The surface our binder covers is a patch of helices, loops and short stretches of strand, where a glycine-containing loop lies near a group of hydrophobic side chains. It belongs to the PTS galactitol transporter subunit IIB from an Actinomycetes bacterium, and the binder is a nanobody. All the structures and binding effects that follow are computed, and none has been measured.

Here is the target: MNTEKNRKKKILCSCGTGIASCSFISSEIEKLLAENGVDAEIIKCRMSDINDYCRKVDLIISTAQLPPSIDKTKISGIPFITGNNLEETKEEILKFFGK

And here is the starting nanobody: DVQLVESGGGLVQPGGSLRLSCAASGDFIEILLAGWYRQAPGKQRELVATIYIRGRTDYADSVKGRFTISRDNAKNTVYLQMNSLRPEDTAVYYCNAGVRESEEYLAEYWGQGTLVTVSS

Numbering runs sequentially along each chain, with no antibody scheme. At the start, the binder's CDR1 and CDR2 loops rest against target residues including Phe24, Ile78, Ile81 and Thr82. Its CDR3 runs past the target's Ser76 and Thr63 to the loop from Gly16 to Ile19. Each round mutates the best design so far, which we call the parent.

Round one is Arg100Gln+Glu104Asp+Leu106Met, and it is predicted to improve binding. In CDR3, Met106 keeps leucine's backbone hydrogen bond to target Thr63 and its packing against Thr63 and Ile78, while also reaching Ile81. Asp104 retains a backbone hydrogen bond to target Ser76 and now packs there too, whereas Gln100 only grazes Ile78. Methionine's longer reach may suit this hydrophobic patch, but we cannot divide the credit. All three mutations go forward.

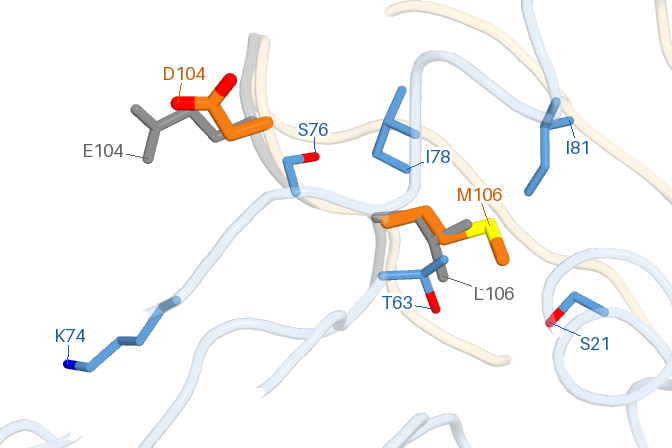
Leu106Met and Glu104Asp near target Thr63, Ser76, Ile78 and Ile81, with old side chains gray, new ones orange and target residues blue. Only one of the repeated predictions is pictured each time, with dashes for its possible hydrogen bonds; the discussion ignores those that don't recur across predictions.

In round two, Gly98Arg comes out far behind in the prediction. This CDR3 glycine lies just within reach of target Ile19, and the arginine version cannot be placed with confidence. Perhaps there is no room for a large, charged side chain.

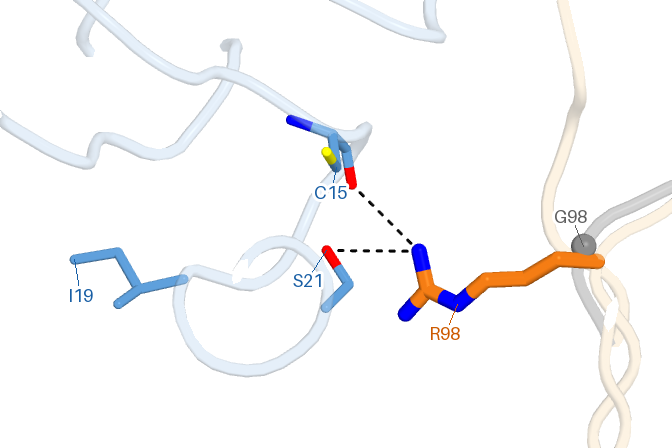
Gly98Arg with target Cys15, Ile19 and Ser21.

Round three, Asp58Glu, leaves predicted affinity about level. The CDR2 aspartate has no consistent partner, and the longer glutamate merely brushes target Ala20. We keep the parent.

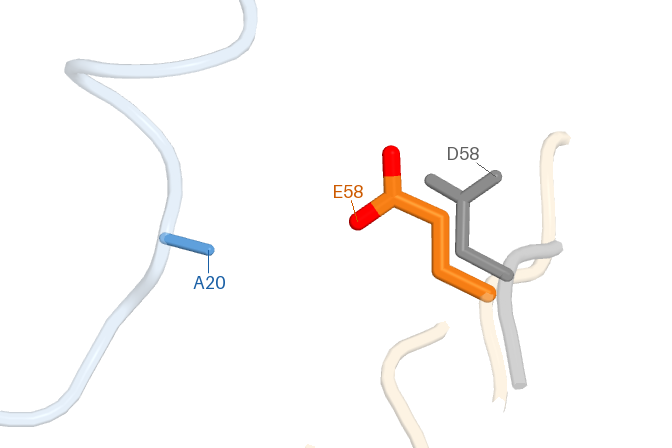
Asp58Glu beside target Ala20.

Round four tries Met106Phe, which is expected to hurt binding greatly. Phenylalanine keeps the backbone bond and the same target neighbors, Thr63, Ile78 and Ile81, although the binder's Asp104 stops packing against Ser76. That hardly explains so large a drop. Possibly a rigid ring fits less comfortably than a flexible chain.

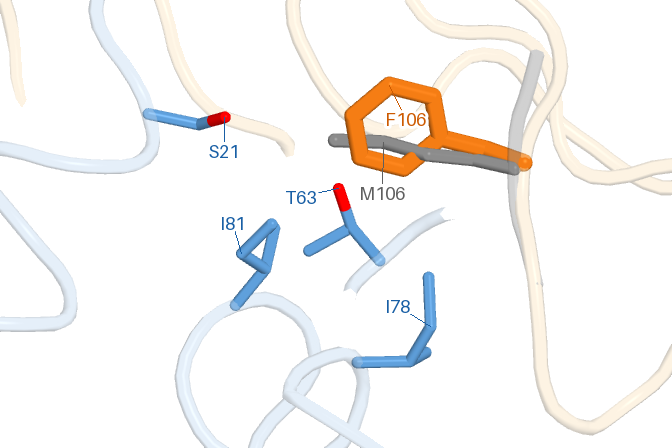
Met106Phe among target Thr63, Ile78 and Ile81.

With Thr50Met+Asp104Tyr+Glu108Tyr in round five, predicted affinity is lower. Binder positions 50 and 104 keep their contacts, so suspicion falls on 108 in CDR3. The glutamate hydrogen-bonds to the backbone of target Thr17 and Ile19, while tyrosine gives up those bonds, lies against Cys15 and Gly16, and bonds to Ser21. A carboxylate is a natural partner for a loop's backbone amides, though this round does not isolate it.

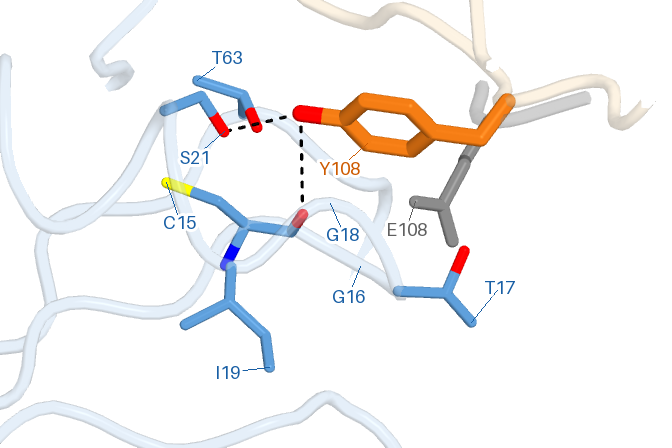
Glu108Tyr beside the target stretch from Cys15 to Ile19, and Ser21.

Round six brings Tyr52Phe+Glu103Pro, and the pair is superior by the score. In CDR2, Phe52 rests on target Phe24 as tyrosine did, and in CDR3, Pro103 only skims Ile78. The binder's Leu33 and Tyr37 actually lose contacts with the target loop, so the contacts do not account for the gain. Proline may stiffen CDR3, or the site may prefer a ring without a hydroxyl. Both mutations join the parent.

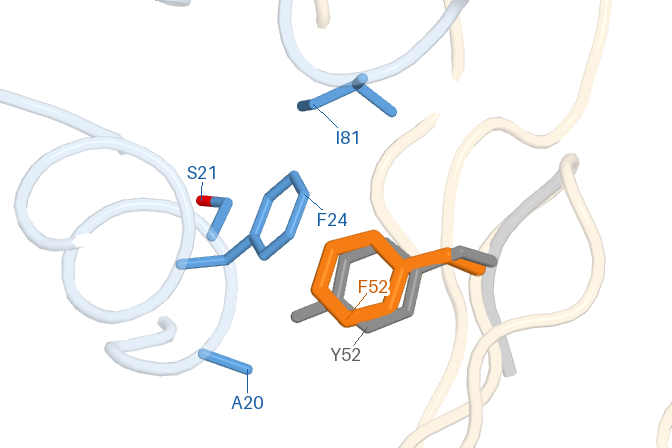
Tyr52Phe with target Ala20, Ser21, Phe24 and Ile81.

Glu101Lys, in round seven, comes out ahead in the prediction and is kept. Neither side chain at this CDR3 position holds a contact with the target. Reversing the charge might act at a distance or influence the loop's shape, but that is conjecture.

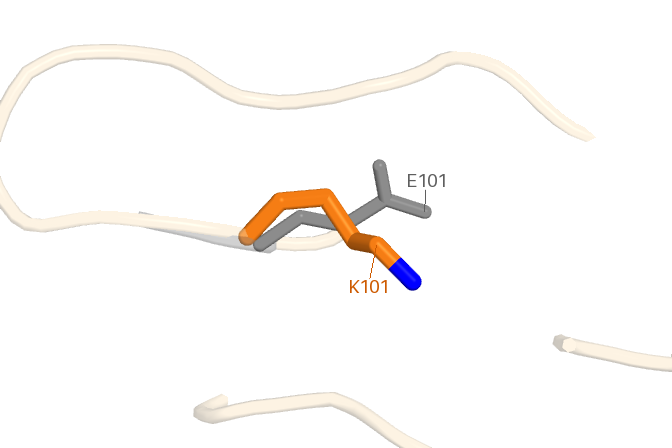
Glu101Lys, with no target residue close enough to draw.

Round eight, Arg54Asn+Met106Leu, is predicted to impair binding severely. Arg54 in CDR2 lies against target Thr82 and Gly83, and the shorter asparagine loses both. Leucine at 106 holds on to Thr63 and Ile78 but lets go of Ile81. Both mutations withdraw packing from the same stretch of the target, and either could be responsible.

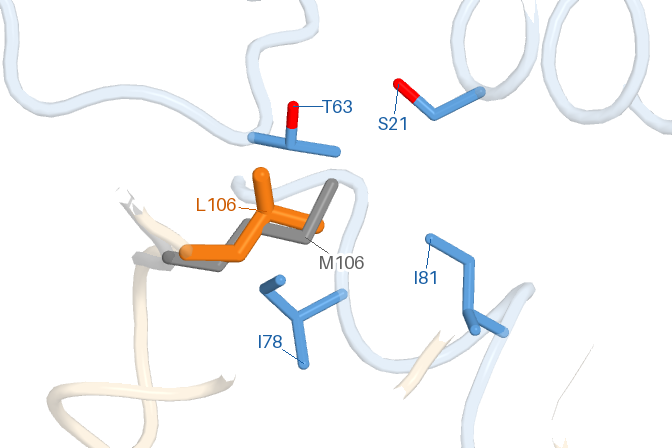
Met106Leu facing target Thr63, Ile78 and Ile81.

Round nine is Met106Tyr, and predicted affinity is much lower. Tyrosine loses target Ile81 and the backbone bond to Thr63. Around it, the binder's Leu32, Asp104 and Tyr105 lose contacts with Ile78, Ser76 and Ala64, respectively. Together with phenylalanine, this suggests that an aromatic ring is the wrong shape for the site.

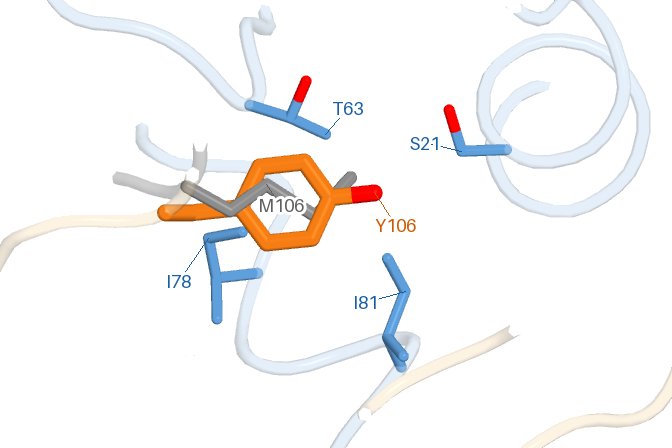
Met106Tyr with target Ser21, Thr63, Ile78 and Ile81.

In round ten, Asp58Glu+Lys101Ile+Asp104Glu is inferior by the score. The contacts offer no explanation: binder positions 58 and 101 still have no regular partner, and 104 keeps its backbone bond to target Ser76. Since Asp58Glu alone made little difference earlier, the other two mutations are likelier causes.

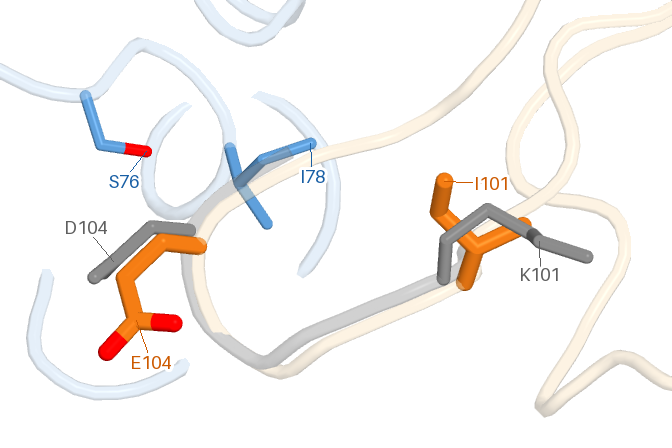
Asp104Glu and Lys101Ile, shown with target Ser76 and Ile78.

Round eleven tests Asp104Ser, and the prediction is essentially unchanged. The hydrogen bond to target Ser76 uses the binder's backbone, which probably explains why serine can stand in. The parent retains aspartate.

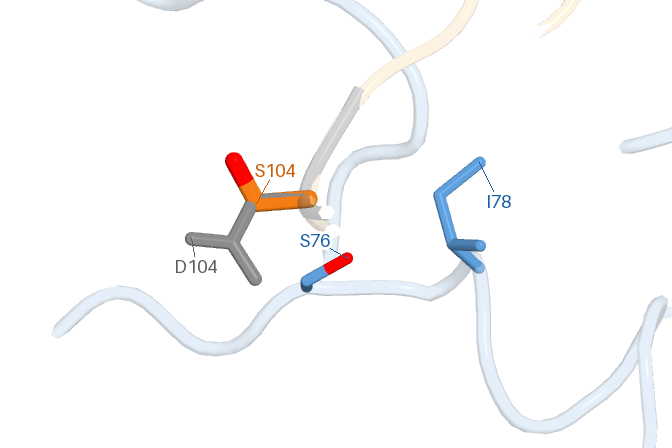
Asp104Ser near target Ser76 and Ile78.

Round twelve makes Leu32Thr, which is expected to hurt a great deal. This CDR1 leucine sits against target Ile78 and Thr82, whereas threonine makes only glancing contact with Ile81 and Thr82. The bond from binder Asp104 to Ser76 also disappears. A shorter, more polar side chain apparently cannot cover this hydrophobic surface.

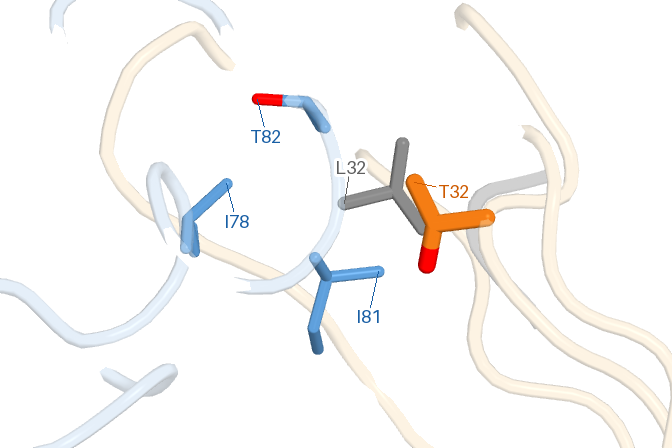
Leu32Thr opposite target Ile78, Ile81 and Thr82.

Gln100Pro, in round thirteen, is expected to help, and it enters the parent. Glutamine only grazes target Ile78, and proline has no lasting contact at all. Elsewhere, the binder's framework residue Leu47 gains packing against Ile19 and Ala20, and its Asp104 against Ser76, while its Glu108 loses a bond to the Thr17 backbone. The benefit looks indirect, perhaps from proline restricting the shape of CDR3.

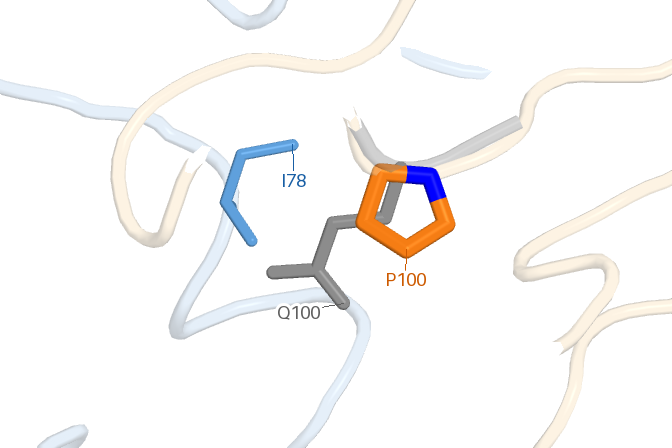
Gln100Pro with target Ile78.

Round fourteen, Phe52Leu, roughly ties with the parent in the prediction. Leucine still meets target Phe24 and adds Ile81, and the binder's Arg56 forms a salt bridge with target Glu28. So a ring seems optional here, and extra contacts need not mean a better design. Phe52 stays.

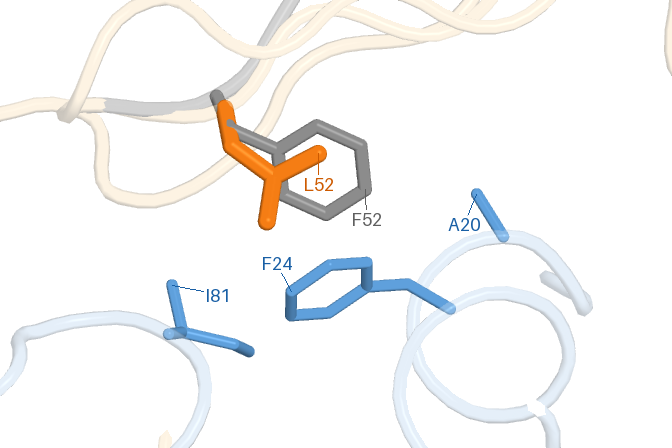
Phe52Leu among target Ala20, Phe24 and Ile81.

Round fifteen combines Leu33Tyr+Ile53Met+Asp104Thr and comes out behind in the prediction. Tyr33 in CDR1 keeps target Ala20 and Ser21, Met53 in CDR2 adds Thr82 to Ile81, and Thr104 keeps Ser76. However, the binder's Leu32 loses Thr82 and its Leu47 loses Ile19. Larger side chains at 33 and 53 may displace their neighbors, but no single cause stands out.

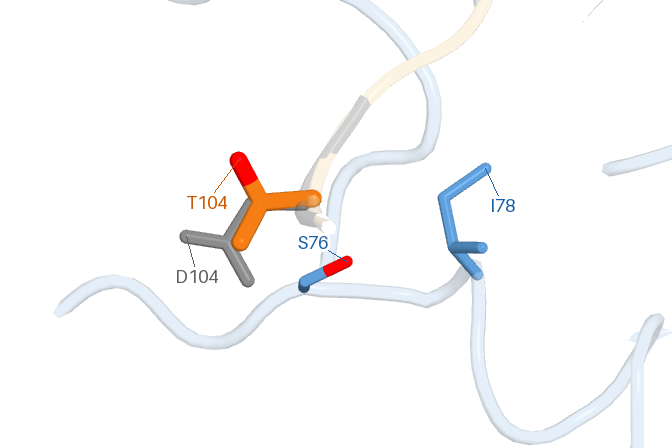
Asp104Thr next to target Ser76 and Ile78.

In round sixteen, Leu32Met+Thr50Val+Tyr105His is far inferior by the score. Met32 loses target Ile78, while Val50 in CDR2 stays on Ala20. In CDR3, His105 keeps Ala64 but gives up tyrosine's packing and hydrogen bond with Gln65. Other packing is lost too, and new hydrogen bonds to target Ser76 and Thr17 evidently do not compensate. Positions 32 and 105 are both plausible culprits.

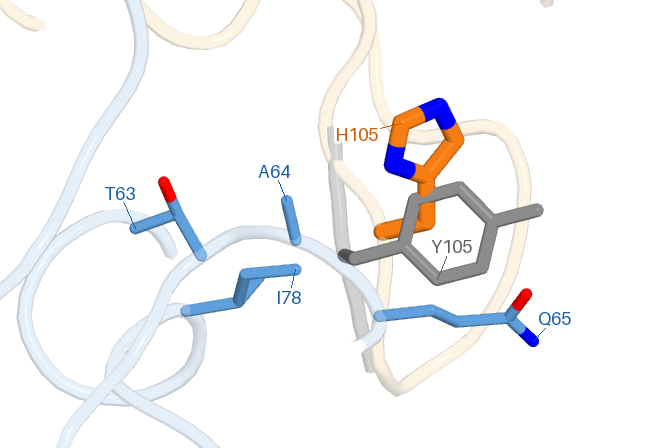
Tyr105His alongside target Thr63, Ala64 and Gln65.

Round seventeen, Arg56His+Glu108Lys, is predicted to impair binding sharply. His56 in CDR2 stays against target Phe24, as arginine did. Lys108 keeps a bond to the Gly18 backbone and finds Ser21, but loses glutamate's bond and packing at Gly16. A positive charge probably suits this loop poorly, although again position 108 does not change alone.

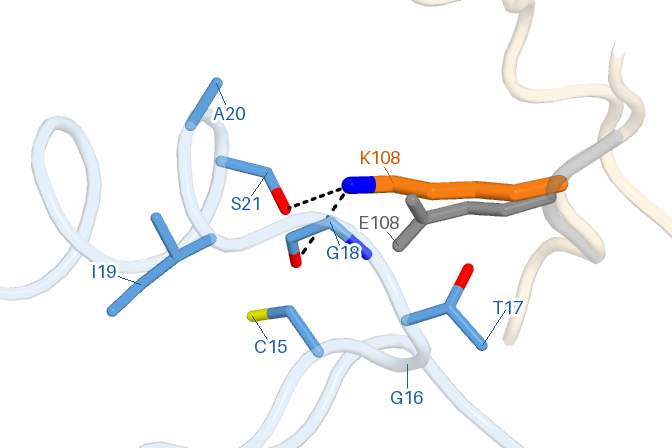
Glu108Lys at the target segment from Cys15 to Ser21.

The best design is therefore the one from round thirteen, with predicted affinity far higher than at the start and a confidently modelled interface. Relative to the starting nanobody, it carries Tyr52Phe+Arg100Pro+Glu101Lys+Glu103Pro+Glu104Asp+Leu106Met.

Its sequence is: DVQLVESGGGLVQPGGSLRLSCAASGDFIEILLAGWYRQAPGKQRELVATIFIRGRTDYADSVKGRFTISRDNAKNTVYLQMNSLRPEDTAVYYCNAGVPKSPDYMAEYWGQGTLVTVSS

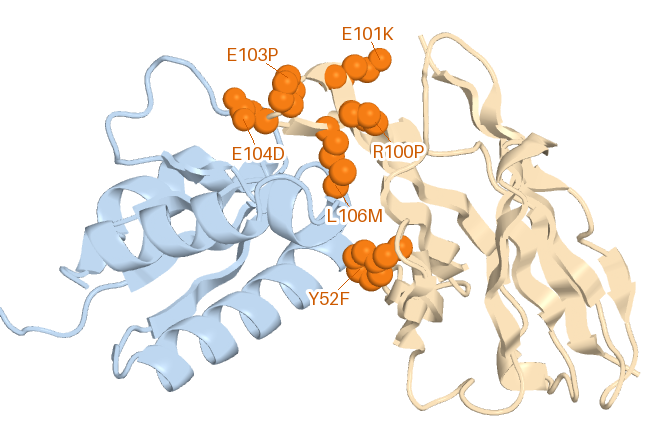
The whole final complex, with the target pale blue, the binder pale orange and side chains that differ from the start as orange spheres.

So what does this target want from a binder? The predictions favor well-fitted aliphatic side chains over its Ile78, Ile81 and Thr82: leucine at binder position 32, and methionine at 106, whose backbone also bonds to Thr63. They favor a hydrophobic residue at 52, phenylalanine or leucine, against target Phe24. On the weaker evidence of combined mutations, they favor keeping the binder's Glu108 at the glycine-containing loop, Tyr105 at Ala64 and Gln65, and Arg54 at Thr82 and Gly83.

Binder position 104 bonds through its backbone and accepts aspartate or serine. Just off the interface, the predictions prefer Pro100 and Lys101, and possibly Pro103. What they advise against is arginine at 98, an aromatic ring at 106, a small polar residue at 32 and, probably, giving up the carboxylate at 108.